# A nanobody against Cas6, mutation by mutation

The target was the CRISPR-associated endoribonuclease Cas6 from Candidatus Scybalomonas excrementavium: MKENEIIVYEITTKVFLLEDLTVKRASTSIPYFVDSILVQDTIYKDFHGENKLKGYTTDLLYPMKKNGIYKKHEVYAFRIRTLDQKLAQYLLKNLSNHSIREMKGLVAEVHTIKKGLFEKLYTITPVIVKTQEHRYWKECLSLEEYEEQLKKNLWKKYRYFTGKEPDESLSIWDSLVLKNQGVIPFPYKNITLPGDKLEIFISNHEQAQEIAYMMLATGLGDLNSRGASFMGYRYR

The starting binder was a nanobody of 116 residues: EVQLVESGGGLVQAGGSLRLSCAASGSISSGSTMGWYRQAPGKQRVVVASINVFGTIHYSNSVKGRFTISRDNAKNTVYLQMNSLKPEDTAVYYCWLANYNFDDYWGQGTQVTVSS

Co-folded model of the target and the binder:
Amino acid sequence: MKENEIIVYEITTKVFLLEDLTVKRASTSIPYFVDSILVQDTIYKDFHGENKLKGYTTDLLYPMKKNGIYKKHEVYAFRIRTLDQKLAQYLLKNLSNHSIREMKGLVAEVHTIKKGLFEKLYTITPVIVKTQEHRYWKECLSLEEYEEQLKKNLWKKYRYFTGKEPDESLSIWDSLVLKNQGVIPFPYKNITLPGDKLEIFISNHEQAQEIAYMMLATGLGDLNSRGASFMGYRYR
Amino acid sequence: EVQLVESGGGLVQAGGSLRLSCAASGSISSGSTMGWYRQAPGKQRVVVASINVFGTIHYSNSVKGRFTISRDNAKNTVYLQMNSLKPEDTAVYYCWLANYNFDDYWGQGTQVTVSS
Repeated sequence: MKENEIIVYEITTKVFLLEDLTVKRASTSIPYFVDSILVQDTIYKDFHGENKLKGYTTDLLYPMKKNGIYKKHEVYAFRIRTLDQKLAQYLLKNLSNHSIREMKGLVAEVHTIKKGLFEKLYTITPVIVKTQEHRYWKECLSLEEYEEQLKKNLWKKYRYFTGKEPDESLSIWDSLVLKNQGVIPFPYKNITLPGDKLEIFISNHEQAQEIAYMMLATGLGDLNSRGASFMGYRYR
Repeated sequence: EVQLVESGGGLVQAGGSLRLSCAASGSISSGSTMGWYRQAPGKQRVVVASINVFGTIHYSNSVKGRFTISRDNAKNTVYLQMNSLKPEDTAVYYCWLANYNFDDYWGQGTQVTVSS
């Protein structure tokens, strides 16, 4: 059967904390938790390499406590989104009882995100745009260049994940709003990268809507499998 | 560092058939999207058919029901069976591959000419 429609799978994972975690440590522990499951499979074991797209995005732990510290021996949840049905099924089977130093997987559930007419998408985790020499984009790009780099990122993902040609003459969004006054710190390995908080008001036309739906799973910009650009959304 | 080698183009009468093939070699990621684009004289290059990383197939409306794309993952080869050819299908056909890092690679193109 020939299908040309993408589907966003969302896996909600409950975890039991084995240590107190700051928000900063949790943001690196979640990608590591997921990666440690992937290396157990012959198909997915190379996903943790820096040169390969991992094909998913991850959320923060919730609910957050008042003081920004997740507590040992409490249960929290995070979300994973992917366009890859096989990856979603693998994660669903293997998240329970998987353990790293910081947390143990309890239960996972999967559902699909309904297609609809999006009003806006907004960053739950920061967007990261790689630049030469790892500089914050404002140091080397205009706002127009920043927006163009984000559109090119989405057009490349659209081509790759859907096999369709993006119409670059059509705008993906009616407006893009920077919500941050200063950079949003994003922990990555042993450094901190500068990120942004965005609201993106999606254009009505069909391709913009399909790209917005895709973005729920792929994220925007770079380092999405490291937790960058997990998107919230609102239907019209 | 990906190379695409196309074959199967040529001249054919309207209503006829051709089969294109494209073998990919080099630094191909464990997941790739492959397909065919075409460019008629004086027009922009447009997608004809593709198979994405998950095996999902897309056809342009102008070729649905007449063209069939298939893929041999073991050989990294994509095929385009073109049936019921029309003069409007006359174009240079390009093999296309996108790697996991979203880099696009293109073949040199093969001419398909459909005479009336």

The site combined a helical stretch of the target, K156 to T162, with the following loop, the N-terminus, and patches around F47 to L53 and L83. Numbering runs sequentially along each chain, without an antibody scheme.

All structures and binding effects here were computed, and none was measured. Each mutant was built on, and compared with, the best design so far, called the reference.

## F54W + D103Y

We began with the binder's F54, in CDR2, which rested against target L83, D84 and F161, and D103, in CDR3, which only grazed K156. Computed binding went down sharply. No reliable complex emerged, so the contacts could not explain why, and the starting design remained the reference.

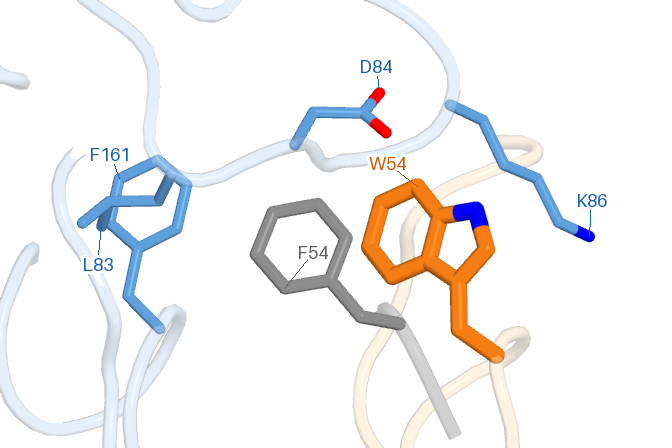
F54W overlaid on the earlier pose near L83, D84 and F161, with the old side chain gray, the new one orange and target residues blue. Throughout, dashed lines are the polar contacts of just the one model drawn; the description keeps to bonds found in a majority of the models.

## Y100M

In CDR3, Y100 leaned on target L53. The calculation strongly favored methionine, and this mutant became the reference. M100 kept L53 and also reached F47 and K52. A flexible, nonpolar chain probably fitted among these residues more easily than a rigid ring.

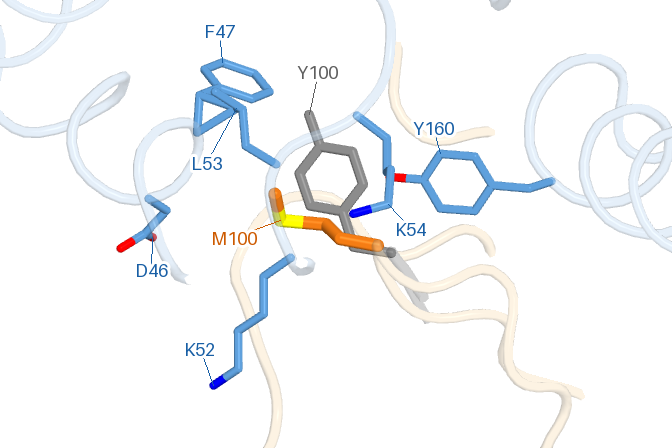
Y100M with target F47, K52 and L53.

## N52S + V53I + N101V

In CDR2, N52 hydrogen-bonded to the backbone of target F161 and V53 touched Y160, while N101 in CDR3 brushed N51 and K54. The combination was strongly disfavored by the calculation.

S52 kept the bond and met T162, I53 added F161, and V101 touched N51. However, the pose shifted: binder G31 lost its bond to Y160, and F102 traded packing against K156 and K157 for a backbone bond to K156. That rearrangement may have outweighed the local gains.

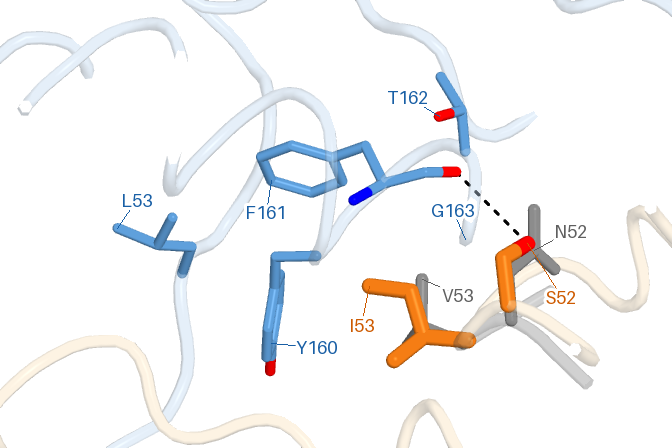
N52S and V53I with target Y160, F161 and T162.

## S50T + D104N

S50, in CDR2, hydrogen-bonded to the backbone of target G163, and D104, in CDR3, formed a salt bridge with R159. Computed binding went down. T50 preserved its bond, but neutral N104 hardly reached R159, and binder Y37, V47 and A98 lost packing contacts. The missing charge pair was a likely cause, though it was not tested alone.

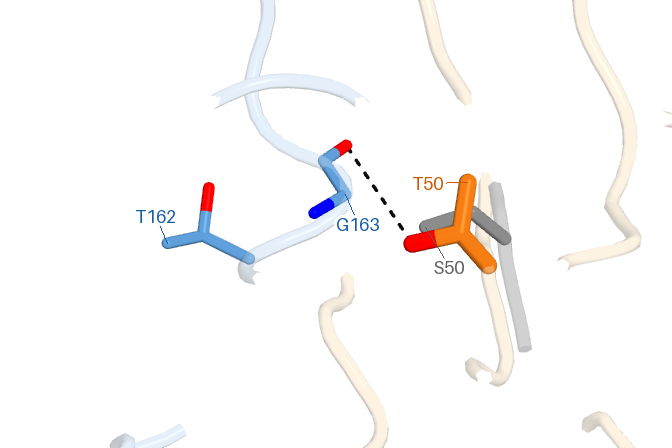
S50T with target T162 and G163.

## I57R + A98Y + M100W

I57, in CDR2, skimmed target E3 and N4. In CDR3, A98 touched Y160, and M100 lay against F47, K52 and L53. The calculation disfavored this mutant.

R57 met M1 and made backbone bonds with N4, and Y98 added R159. But W100 touched only N51 and K52, and binder T33 stopped packing against Y160. Two bulky rings may have disturbed the fit around the helix.

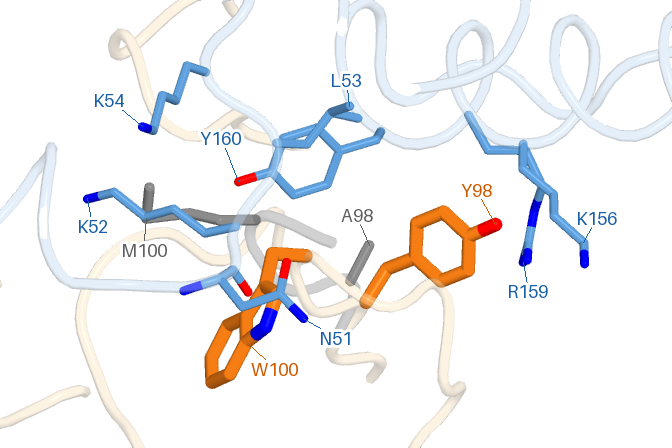
M100W and A98Y with target N51, K52, R159 and Y160.

## T33S + A98Y + N101S

T33, in CDR1, both lay against target Y160 and hydrogen-bonded to its backbone. A98 touched the same tyrosine, while N101 had only glancing contacts with N51 and K54. Computed binding fell steeply, and no dependable pose was found. Removing a methyl group and adding a ring beside Y160 could each have contributed.

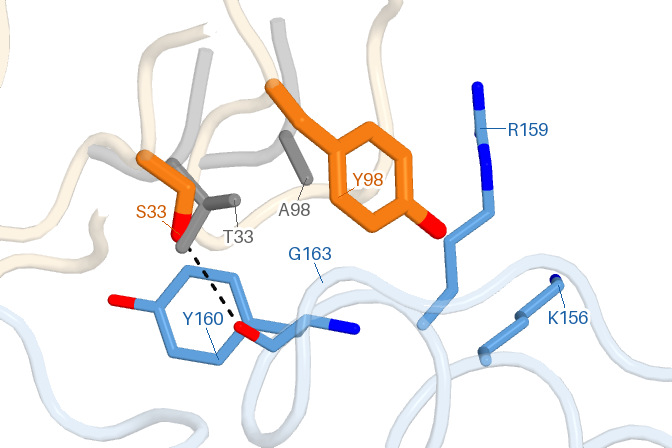
T33S and A98Y with target R159, Y160 and G163.

## V53A + N99D + F102Y

V53 touched target Y160, and N99 in CDR3 grazed it. Nearby, F102 spread across K54, K156, K157, Y160 and F161. This set was heavily disfavored by the calculation, which could not place the nanobody with confidence. All three mutations reduced nonpolar surface or added polarity near Y160, a plausible but unproven cause.

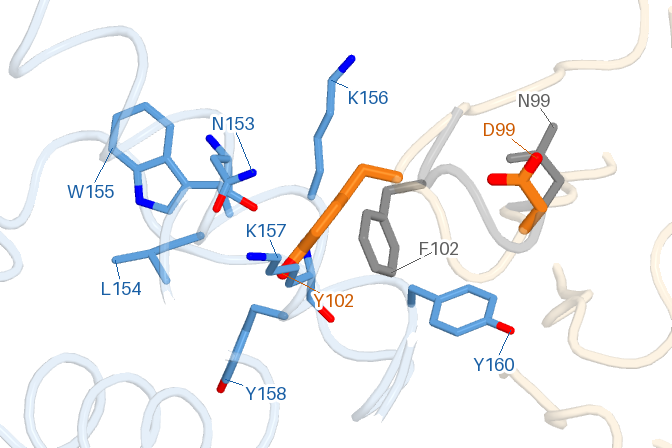
F102Y and N99D overlaid on the earlier pose, near target K156, K157 and Y160.

## S30L + T33L

Both positions lay in CDR1: S30 had no steady partner, whereas T33 bonded to the backbone of target Y160. Computed binding dropped sharply, again without a trustworthy pose. Leucine has no hydroxyl to make that bond. Since the serine mutant had also fared badly, position 33 may have needed both threonine's hydroxyl and its shape, although neither substitution came alone.

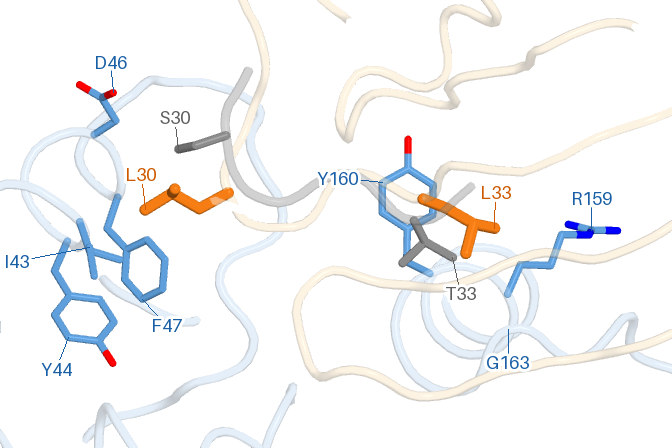
T33L and S30L with target F47, R159 and Y160.

## F54W + F102Y + D104Y

F54 sat against target L83, D84 and F161, F102 covered the helix and K54, and D104 paired with R159. The calculation disfavored the three replacements together.

W54 kept its neighbors and gained a hydrogen bond to D84, Y102 lost K54, and Y104 merely rested against R159. As with D104N, losing the salt bridge probably mattered. A pose survived here, so neither F54W nor F102Y necessarily abolished it.

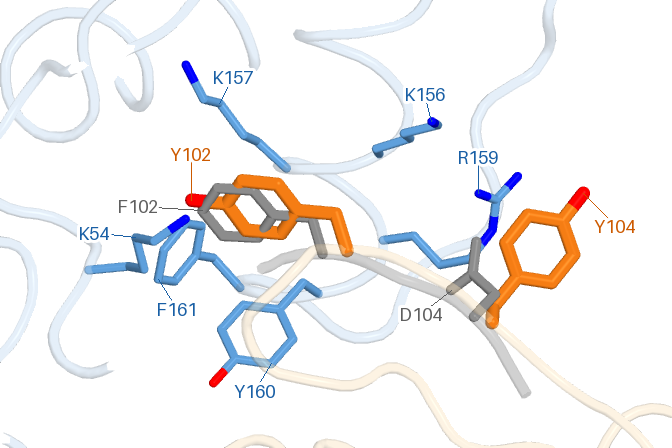
F102Y and D104Y with target K156, K157, R159 and Y160.

## V53S + Y59D

In CDR2, V53 touched target Y160, and Y59 made a backbone hydrogen bond to E3. Computed binding went far down, and no credible complex remained. Serine may have stripped nonpolar cover from Y160, while aspartate near E3 could have introduced charge repulsion.

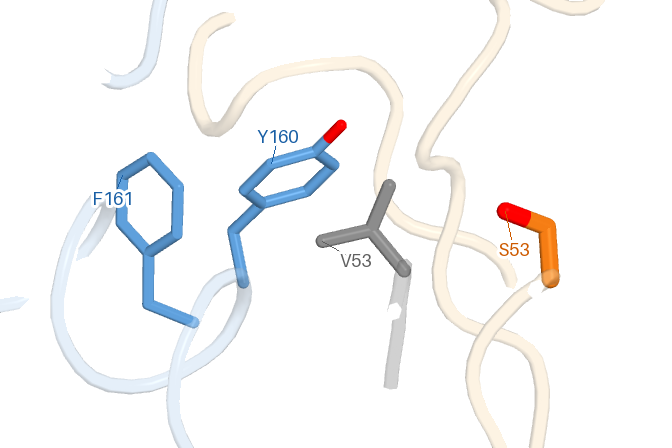
V53S overlaid on the earlier pose, near target Y160 and F161.

## G31L + H58Y

G31, in CDR1, bonded through its backbone to target Y160, and H58, in CDR2, lay against K164. Computed binding went up, and the pair joined Y100M in the reference.

L31 kept the backbone bond and reached F47, Y58 touched N4 as well as K164, and binder W96 met G163. Both larger side chains seemed to extend the interface while preserving existing contacts, though their separate contributions remained unknown.

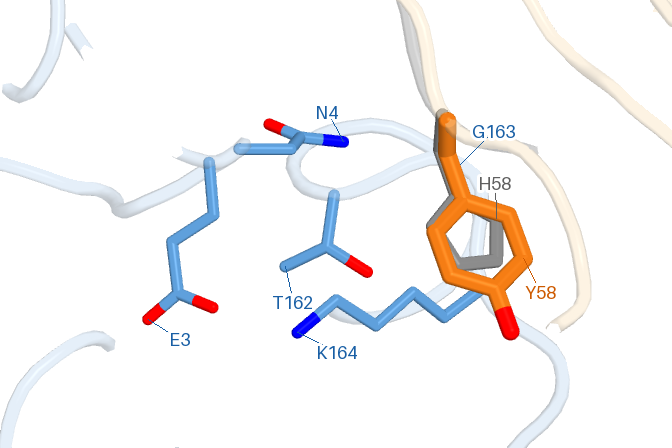
H58Y with target N4 and K164.

## F54L

Here F54, still resting on target L83, D84 and F161, changed alone. Leucine was disfavored by the calculation. L54 kept L83 and D84 but lost F161, while binder W96 lost G163 and F102 lost K54. Although N52 now leaned on F161, an aromatic ring at 54 apparently bridged this patch better.

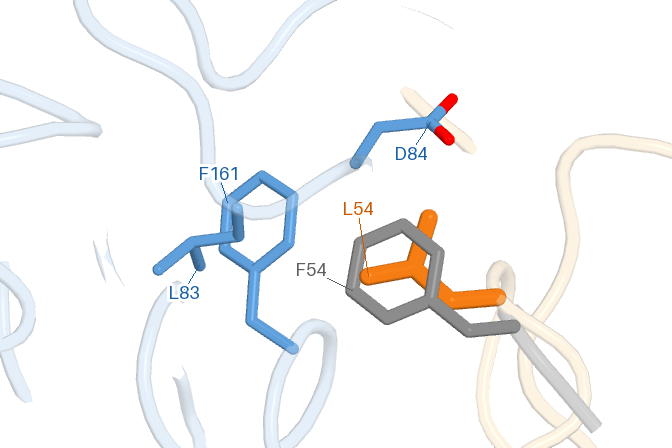
F54L with target L83, D84 and F161.

## N52T + G55L + A98M

N52 hydrogen-bonded to the backbone of target F161, G55 in CDR2 had no steady contact, and A98 touched Y160. The calculation favored this mutant, which became the reference.

T52 gave up the bond and nestled against F161 and T162. L55 made a backbone bond to N4, and M98 spanned R159 and Y160. Binder T56 also met E5 and I6, and Y37 bonded to R159. Together these gains presumably outweighed the losses, which included M100's contact with L53 and F102's with F161.

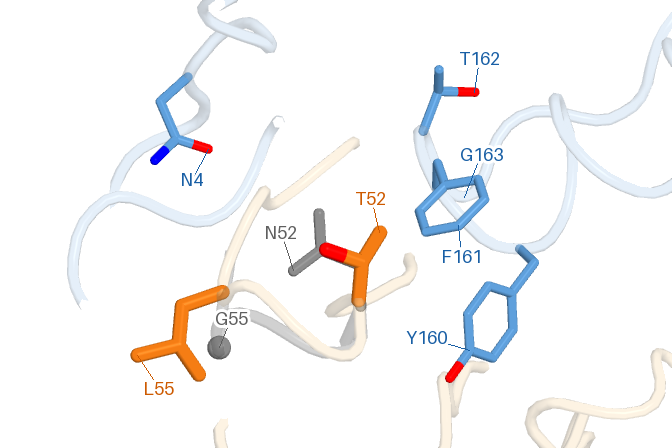
N52T and G55L with target N4, F161 and T162.

## T56S + Y58T + F102I

T56, in CDR2, lay against target E5 and I6, Y58 against K164, and F102 against K156, K157 and Y160. With all three made smaller, computed binding went down steeply.

S56 only brushed N4, T58 bonded to N4 but left K164, and I102 retained just K156. Binder L55 and I57 also lost N-terminal contacts. Thinner packing on both the helix and the N-terminus likely outweighed the scattered gains.

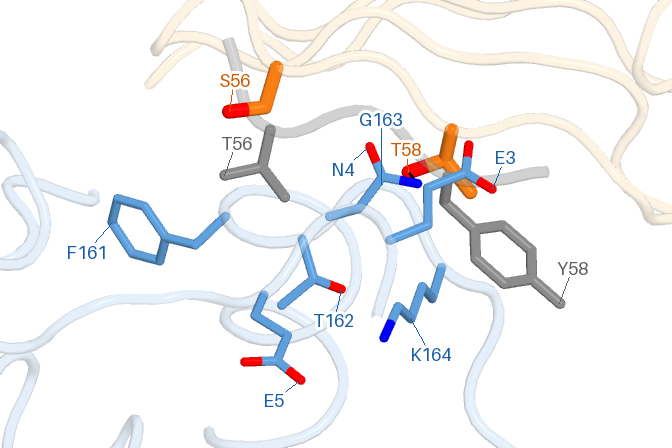
Y58T and T56S with target N4, E5 and K164.

## S32E + S50L + L55H

S32, in CDR1, grazed target Y160, S50 bonded to the backbone of G163, and L55 made its backbone bond to N4. The calculation strongly disfavored this mutant and gave no reliable pose. Leucine at 50 could not keep the hydroxyl bond that serine and threonine had made, and may have crowded G163, but the other mutations could also have been responsible.

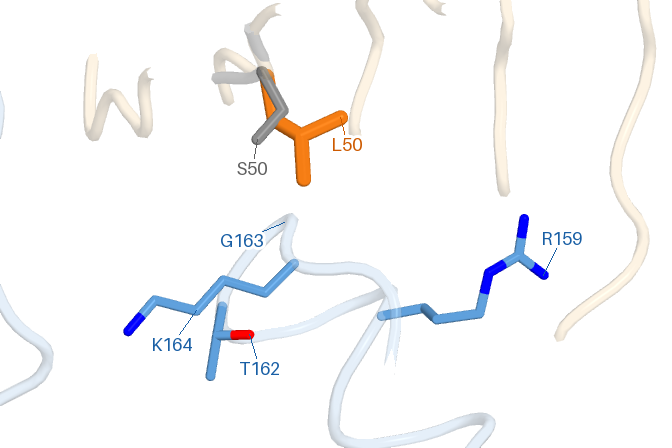
S50L overlaid on the earlier pose, near target T162, G163 and K164.

## What this target wants from a binder

The best design carried G31L + N52T + G55L + H58Y + A98M + Y100M. Its interface was predicted with confidence, and its computed binding was far above that of the start.

Its sequence was: EVQLVESGGGLVQAGGSLRLSCAASGSISSLSTMGWYRQAPGKQRVVVASITVFLTIYYSNSVKGRFTISRDNAKNTVYLQMNSLKPEDTAVYYCWLMNMNFDDYWGQGTQVTVSS

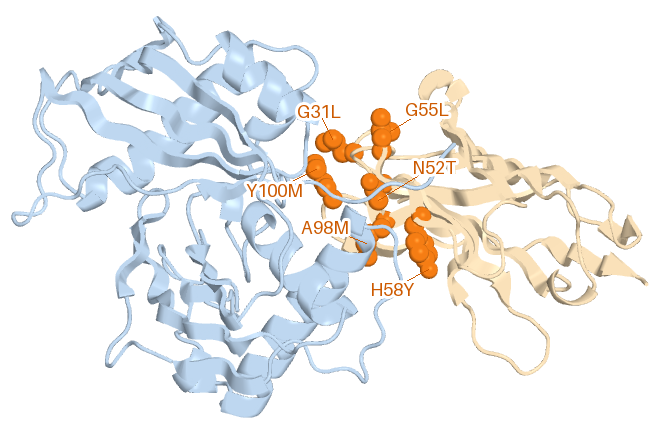
The final complex, with the target pale blue, the binder pale orange and side chains that differ from the start as orange spheres.

The predictions favored nonpolar cover around target Y160 and F161, supplied by binder V53, M98 and the rings of F54 and F102. They favored small hydroxyl side chains at 33 and 50, bonded to the backbones of Y160 and G163, and an acidic residue at 104 facing R159. At the edges, L31 reached F47, Y58 covered K164, and residues 55 to 59 ran along the target's N-terminus, holding it partly through backbone bonds, beside a salt bridge from framework K64 to E3.

Methionine at 100 gave the only gain traced to a single mutation, although its contact had shifted to N51 by the end. The calculation disfavored leucine at 54, and also mutants that removed the charge at 104, shrank 53 or 102, put leucine at 33 or 50, or put tyrosine at 98. Those last warnings came from combined mutations, so they were less certain for any one position.